The target is a dynein light chain from an alveolate, and the sequence shown may be only one domain of it.

Target sequence: MGDHANEQIIDMPENSEMKSMKNDAFSQAKFAVENYKFENKISSHIKKFFDEKYGPNWHCVVGKHFNAYVSYDSKNFIFFYEGQLAILLYRKG

Starting nanobody, the first parent sequence, numbered straight along the chain: QVQLVESGGGLVQAGGSLRLSCAASGSISNFLLLGWYRQAPGKQRELVAAIINGSILVYADSVKGRFTLSRDNAKNTVYLQMNSLKPEDTAVYYCNVRQGTAYWGQGTQVTVSS

Folding the sequences together gives this model.
């Protein structure tokens, strides 16, 4: 992880190459927010992308504010913001 | 701007308990992120537990039910109560708080013997 992050928690594989799981989360969230109006469509888009690319049992919650109590498989967790929307994305099978 | 000092690590037998403390040099009541990471030799650092925005509580599956994250805002301290410790919990534990800028402690060693 670089020396800067915008209100993020990341527990994902670190990679020096151009592509990484965290970059997919950022890009798919940006795409979904730009193309979908409703938060449930945004969360389902991100979840489905991750299920297809990284295997099943991903979960995604999107909202301006929410309570949650979750556990996750190590190295399969990210929390971040796209605009004002908080995005919780993790795998737990 | 904020300095974090971890304490409470040490050597403990499997099945035992430890309480890690993270004392901050400034107020933590407005931090968006309070949490603990750990790193075992030869492995990447992993998230153990975090409180996000005071409302999202997350634990790695390997520690859920055994570890409890808490805080005391009056003392500017974050705690990790670790019960039912296992040898695989052996690692250096780092406190992390974030409000725009991320602040890290220097770490405290936890060693769990079988």
């Amino acid at each position: 992880m670089g020396d800067h992050a915008n209100e993020q928690i990341i527990d994902m594989p670190e990679n020096s190459e151009m592509k990484s799981m965290k970059n997919d989360a950022f890009s798919q969230a940006k795409f979904a927010v730009e193309n979908y109006k409703f938060e449930n469509k945004i969360s389902s888009h991100i979840k489905k992308f991750f299920d297809e690319k990284y295997g099943p049992n991903w979960h995604c919650v999107v909202g301006k504010h929410f309570n949650a109590y979750v556990s996750y498989d190590s190295k399969n967790f990210i929390f971040f913001y796209e605009g004002q929307l908080a995005i919780l994305l993790y795998r737990k099978g | 701007q904020v300095q974090l000092v971890e304490s409470g690590g040490g050597l403990v037998q499997a099945g035992g308990s430890l309480r890690l403390s993270c004392a901050a040099s400034g107020s933590i009541s407005n931090f968006l992120l309070l949490g603990w990471y750990r790193q075992a030799p030869g492995k990447q650092r992993e998230l153990v537990a975090a409180i996000i925005n005071g409302s999202i509580l997350v634990y790695a599956d390997s520690v859920k039910g055994r570890f409890t994250l808490s805080r005391d805002n009056a003392k500017n301290t974050v705690y990790l109560q670790m019960n039912s410790l296992k040898p695989e919990d052996t690692a250096v534990y780092y406190c992390n708080v974030r409000q725009g800028t991320a602040y890290w402690g220097q770490g405290t060693q936890v060693t769990v013997s079988s």

Everything said here about structure or binding is computed: the complexes are predicted, the effects are judged from their modelled interfaces, and nothing has been measured.

The first round tries Y59T, a swap near the end of the binder's second binding loop, CDR2. Predicted binding to the target shows no clear direction, up or down. In the parent sequence, Y59 lays its ring against the target's Y69, while its backbone pairs with the target's V70 and Y72. T59 gives up the ring contact but keeps the backbone pairing. Nearby, D61 loses a hydrogen bond to the target's S71, and K64 comes close to K92, a like charge. The likely reading is that the backbone matters more here than the ring. Y59 stays.

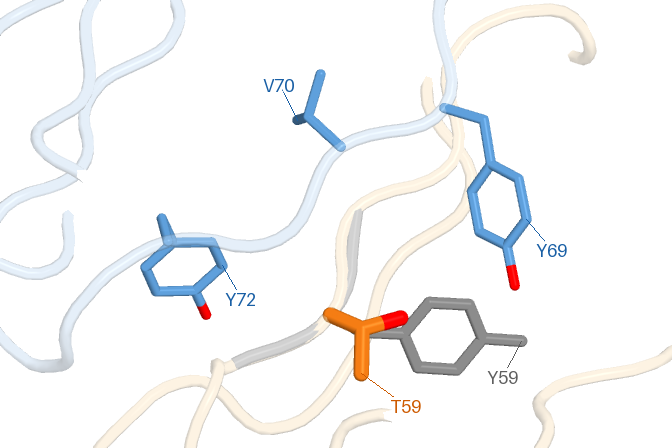
Close-up of Y59T, with the old side chain in gray, the new one in orange and the target's Y69, V70 and Y72 in blue. Each close-up shows one of several predicted models, with close polar atoms joined by dashes; only those that persist from model to model count as bonds in the text.

Next comes L33W, in CDR1. What L33W produces, where the target is concerned, is weaker predicted binding. L33 is a mid-sized greasy residue resting on the target's I9. W33 is much larger and touches more: E7, Q8, I9 and F79. Those added contacts don't explain the loss; perhaps so bulky a side chain costs more to fit in than it earns. The parent sequence keeps L33.

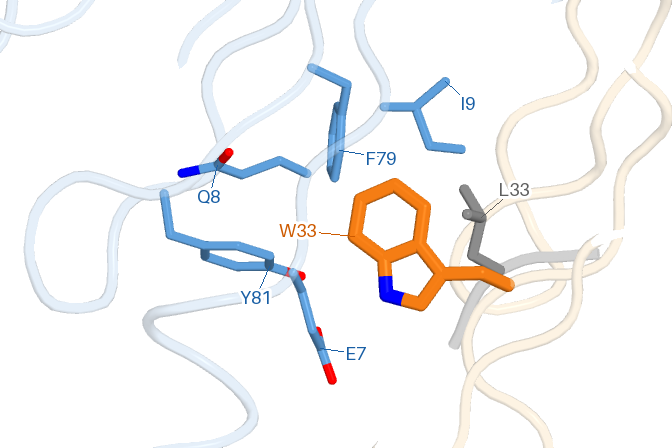
Close-up of L33W, with the target's E7, Q8, I9 and F79 among the residues drawn.

The third round makes two CDR2 swaps together, N53G/V58I. With N53G/V58I in place, predicted binding to the target is far weaker than for the parent sequence. N53 uses its side chain to hydrogen-bond the target's Y81, and V58 sits against V70, Y72 and F77. With both changed, the model can't settle on a placement for the binder, so there are no new contacts to read. Glycine has no side chain with which to replace the Y81 bond, which may be part of the trouble, but the round can't divide the blame. Neither swap is kept.

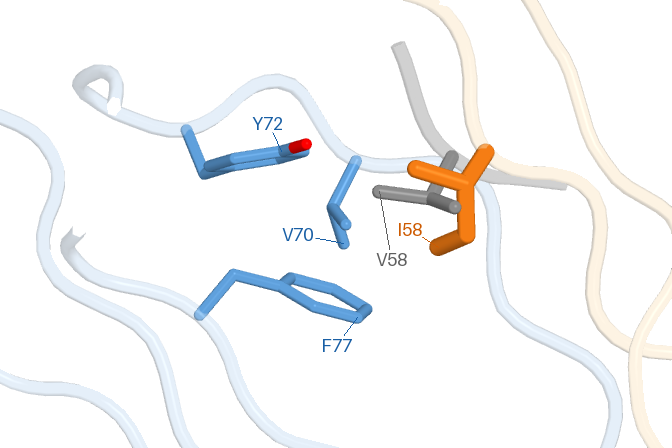
Close-up of V58I, one of the two swaps in N53G/V58I, with the target's V70, Y72 and F77.

L57V trims a CDR2 side chain by one carbon. Predicted binding to the target after L57V is unchanged, tentatively. L57 pairs through its backbone with the target's A68 and V70, and its side chain lies on Y69. V57 does all of this too, and the binder's Q44 picks up a contact with P13. One greasy side chain seems to serve about as well as the other. L57 remains in the parent sequence.

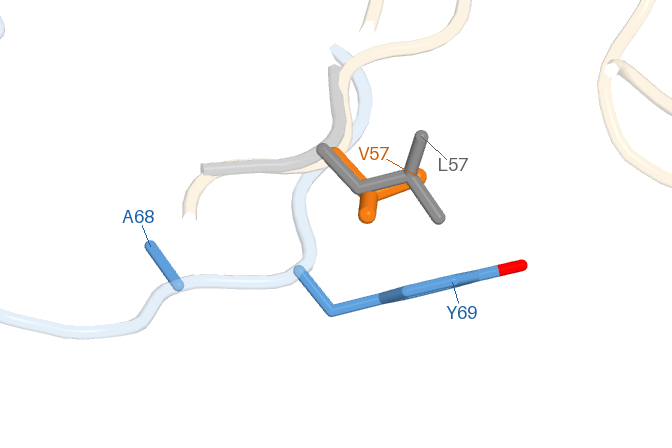
Close-up of L57V, with the target's A68 and Y69.

One position back, I56V is just as small a trim. Against the parent sequence, the I56V variant loses on predicted affinity. I56 nestles among the target's F66, A68 and F79; V56 still meets F66 and A68 but no longer touches F79. D61 also loses its bond to S71, though the same loss came with no overall penalty in Y59T. The shorter side chain probably fills the greasy surface less completely. I56 is retained.

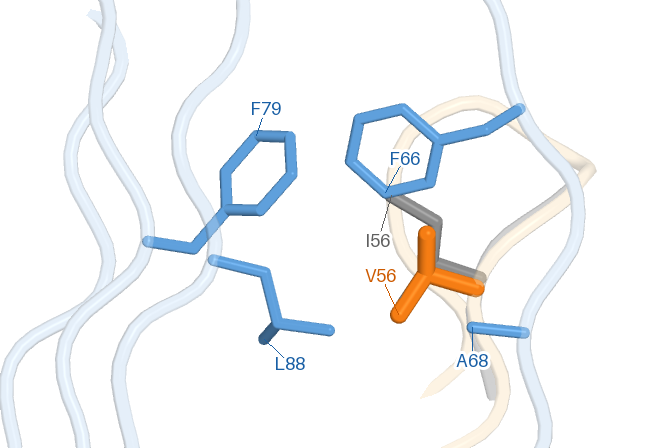
Close-up of I56V, with the target's F66, A68 and F79 among the residues drawn.

Now two swaps arrive at once, L33S/S55G, one in CDR1 and one in CDR2. By prediction, L33S/S55G renders the binder more potent at binding the target. S33 still touches I9, as L33 did. G55 keeps its backbone pairing with the target's A68, but the side-chain hydrogen bond to the backbone of F66 is gone, and so is the contact with N67. On paper the interface has lost something, so the contacts don't account for the gain, and nothing here shows which swap earns it. Both enter the parent sequence.

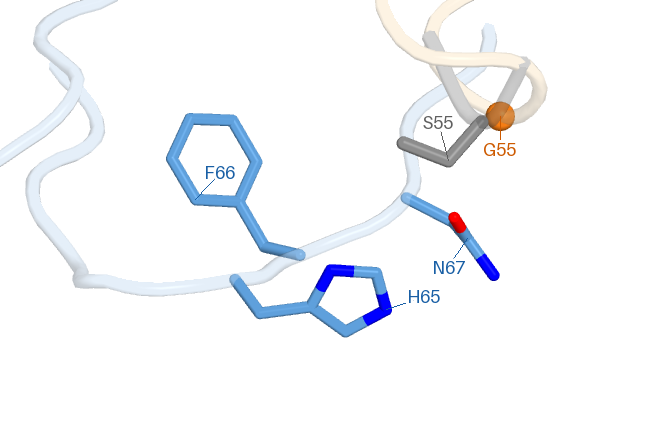
Close-up of S55G, one of the two swaps in L33S/S55G, with the target's F66 and N67 among the residues drawn.

With S33 and G55 in place, L57I returns to position 57. For predicted binding to the target, the direction is neither upward nor downward. I57 has the same atoms as L57 in a different branching pattern, and it repeats the same contacts: backbone pairing with A68 and V70, side chain on Y69. The binder's E46 now lies close to the target's D11, a like charge, without a visible cost. The two side chains are probably too alike to separate. L57 stays.

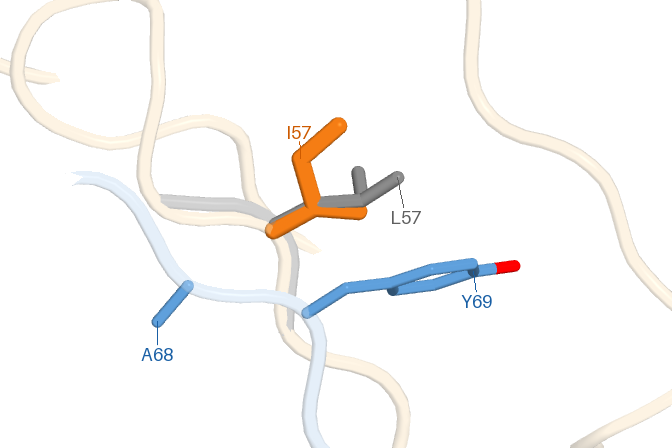
Close-up of L57I, with the target's A68 and Y69.

V58M puts a longer, more flexible side chain on the other side of that strand. What V58M produces, where the target is concerned, is much weaker predicted binding. V58 is compact and touches the target's V70, Y72 and F77. For M58 the model finds no placement it trusts, so the old contacts can't be assumed to survive. Methionine is greasy too, so length is the likelier problem. V58 is kept.

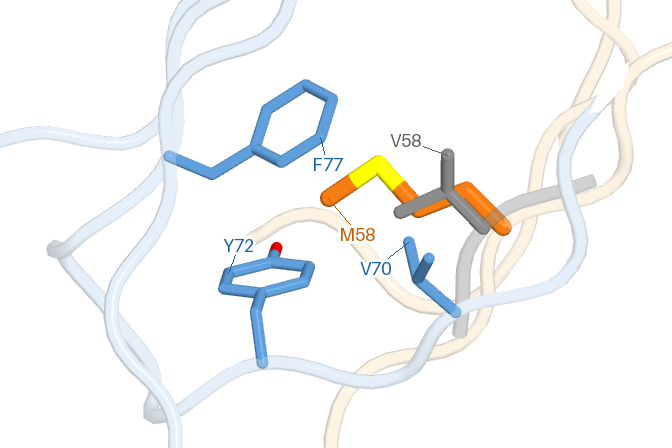
Close-up of V58M, the variant laid onto the earlier design's pose, with the target's V70, Y72 and F77.

I56M asks a similar question at position 56. With I56M in place, predicted binding to the target is far weaker than for the parent sequence. I56 meets two target rings, F66 and F79. M56 is also greasy, yet the predicted complex loses its definition. Being greasy isn't enough, it seems; the compact, branched shape of isoleucine may matter as well. I56 remains.

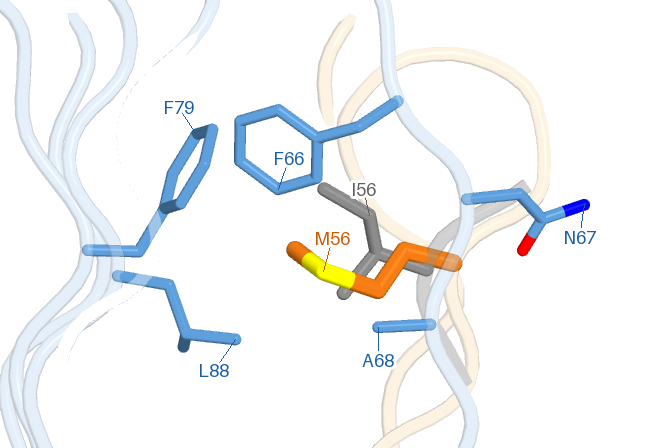
Close-up of I56M, with the target's F66, N67, A68 and F79 among the residues drawn.

I52M makes the same exchange at the start of CDR2. Predicted binding to the target after I52M is sharply reduced, tentatively. I52 sits on the target's I9, F77 and F79, a wholly greasy patch. With M52 the binder has no dependable predicted position, and the contacts can't be followed. Again, a long, flexible chain is probably a poor stand-in for a branched one. I52 is retained.

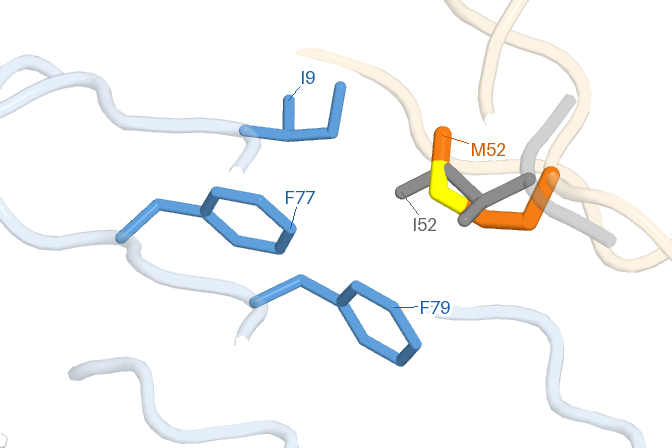
Close-up of I52M, the variant laid onto the earlier design's pose, with the target's I9, F77 and F79.

I52V/N53Y changes that residue and its neighbor together. Against the parent sequence, the I52V/N53Y variant loses heavily on predicted affinity. I52 covers I9, F77 and F79, while N53 hydrogen-bonds the target's Y81. Once both are swapped, the modelled complex is too uncertain to show what replaces them. Valine is smaller than isoleucine and tyrosine much larger than asparagine, so either change could upset the fit, and the round doesn't say which does. Both original residues stay.

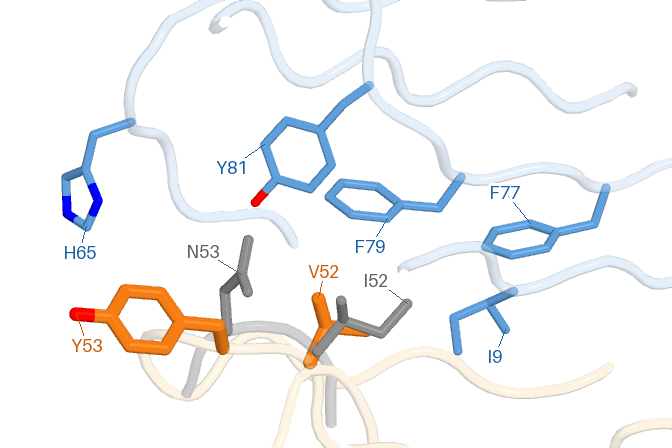
Close-up of I52V/N53Y, the variant laid onto the earlier design's pose, with the target's I9, F77, F79 and Y81 among the residues drawn.

Y59S goes back to the position of the first round. By prediction, Y59S renders the binder more potent at binding the target. As with T59, the contact with Y69 disappears and the backbone pairing with V70 and Y72 holds. This time the neighboring A60 also gains a contact with Y72. A large ring looks unnecessary here, though the contacts don't show why serine gains where threonine, tried in an earlier parent, only tied. S59 joins S33 and G55 in the parent sequence.

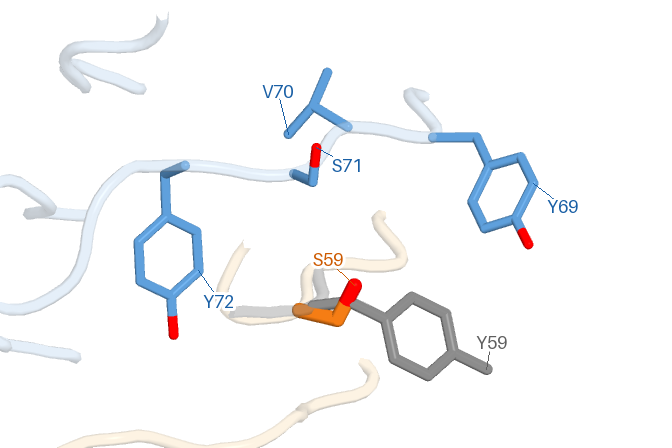
Close-up of Y59S, with the target's Y69, V70, S71 and Y72.

I56S places a small polar residue where I56 touches F66, N67 and F79. Predicted binding to the target heads downward, and steeply. S56 hydrogen-bonds the backbone of the target's A68 and touches that residue, but it leaves both phenylalanines. Around it, G54 and G55 form backbone hydrogen bonds to N67, while G55 loses its pairing with A68. The new hydrogen bonds evidently don't make up for the lost greasy contact. I56 stays.

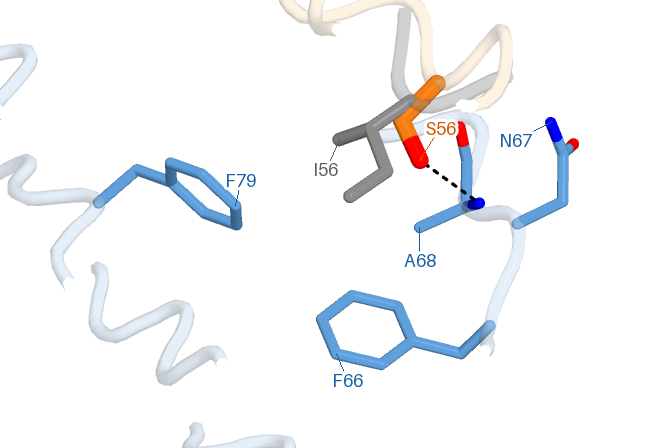
Close-up of I56S, with the target's F66, N67, A68 and F79.

I56N tries a larger polar side chain in the same place. What I56N produces, where the target is concerned, is far weaker predicted binding. The contacts at stake are again those with F66, N67 and F79, and with N56 the model offers no reliable arrangement to replace them. A polar amide is probably ill matched to two phenylalanine rings. The parent sequence is unchanged.

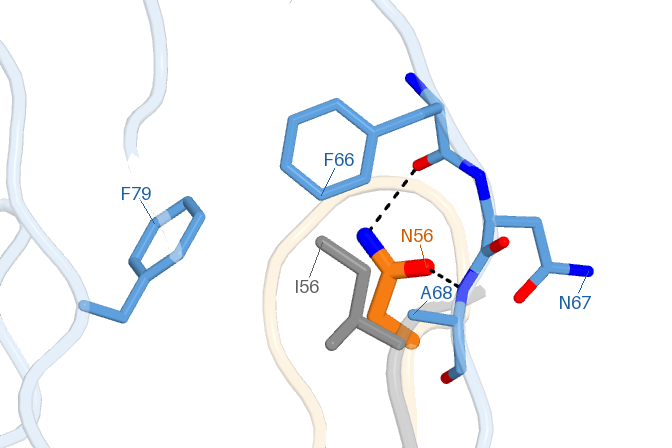
Close-up of I56N, with the target's F66, N67, A68 and F79.

L57Y brings an aromatic ring to position 57. With L57Y in place, predicted binding to the target is stronger than for the parent sequence. The listed contacts are the same as before: backbone pairing with A68 and V70, side chain on Y69. What changes is the kind of surface offered, and a broad ring may cover the target's tyrosine better than leucine does. Y57 is carried forward.

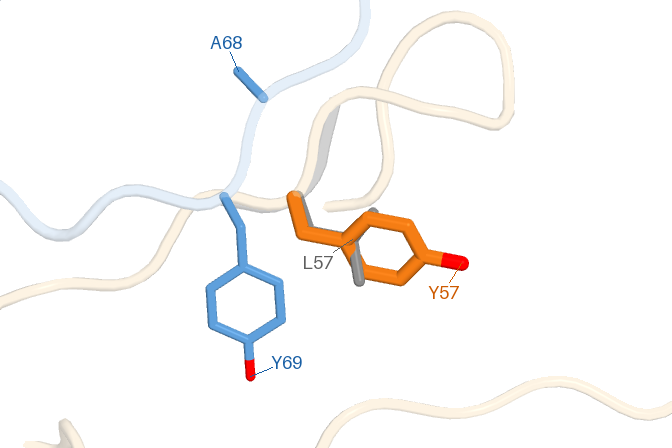
Close-up of L57Y, with the target's A68 and Y69.

V58S swaps a greasy side chain for a small polar one. Predicted binding to the target after V58S is reduced, tentatively. S58 still touches Y72 and F77 but loses V70. Serine likely offers too little greasy surface for this spot. V58 stays.

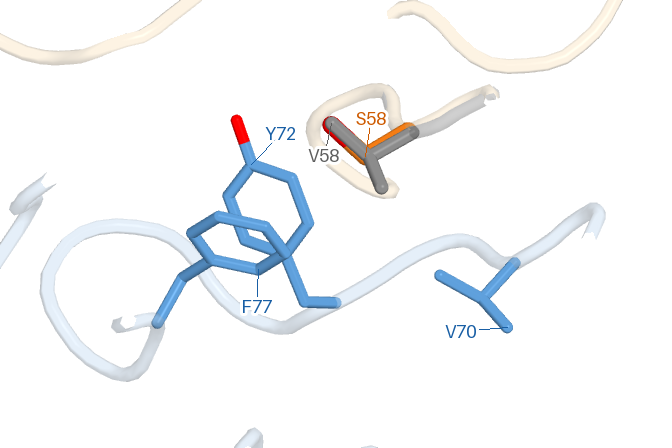
Close-up of V58S, with the target's V70, Y72 and F77.

The best design overall is therefore the parent sequence that carries L33S, S55G, Y59S and L57Y, and it is predicted to bind far more strongly than the starting nanobody.

Final sequence: QVQLVESGGGLVQAGGSLRLSCAASGSISNFLSLGWYRQAPGKQRELVAAIINGGIYVSADSVKGRFTLSRDNAKNTVYLQMNSLKPEDTAVYYCNVRQGTAYWGQGTQVTVSS

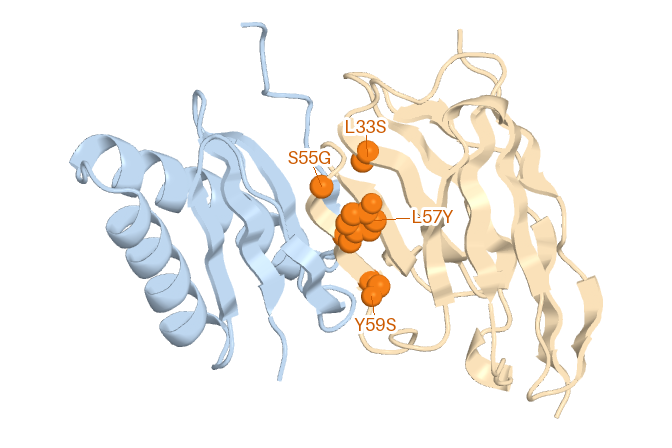
The whole final complex, with the target in pale blue, the binder in pale orange and the side chains that differ from the start as orange spheres.

What does this target want from a binder? The predictions favor a CDR2 that pairs, backbone to backbone, with the target's strand from A68 to Y72, and that sets compact, branched, greasy side chains against its neighbors. Position 56 is the clearest case: isoleucine suits F66 and F79, valine is worse, and methionine, serine and asparagine are much worse. Position 58 favors valine; serine costs something and methionine a great deal, while isoleucine failed only alongside N53G. Position 52 favors isoleucine over methionine, with valine in doubt because it was tried only with N53Y. Asparagine at 53, bonded to Y81, looks worth keeping, but both of its replacements came with a second swap.

Other positions are more forgiving. At 57, leucine, valine and isoleucine are near equals, and tyrosine does better against Y69. At 59 the backbone does the steady work, so a small serine is favored over a large ring. In CDR1, tryptophan at 33 is best avoided; serine there and glycine at 55 are favored as a pair, their separate shares unknown. The broader lesson is that counting contacts can mislead: W33 added some and lost ground, while S33 and G55 together gave some up and gained.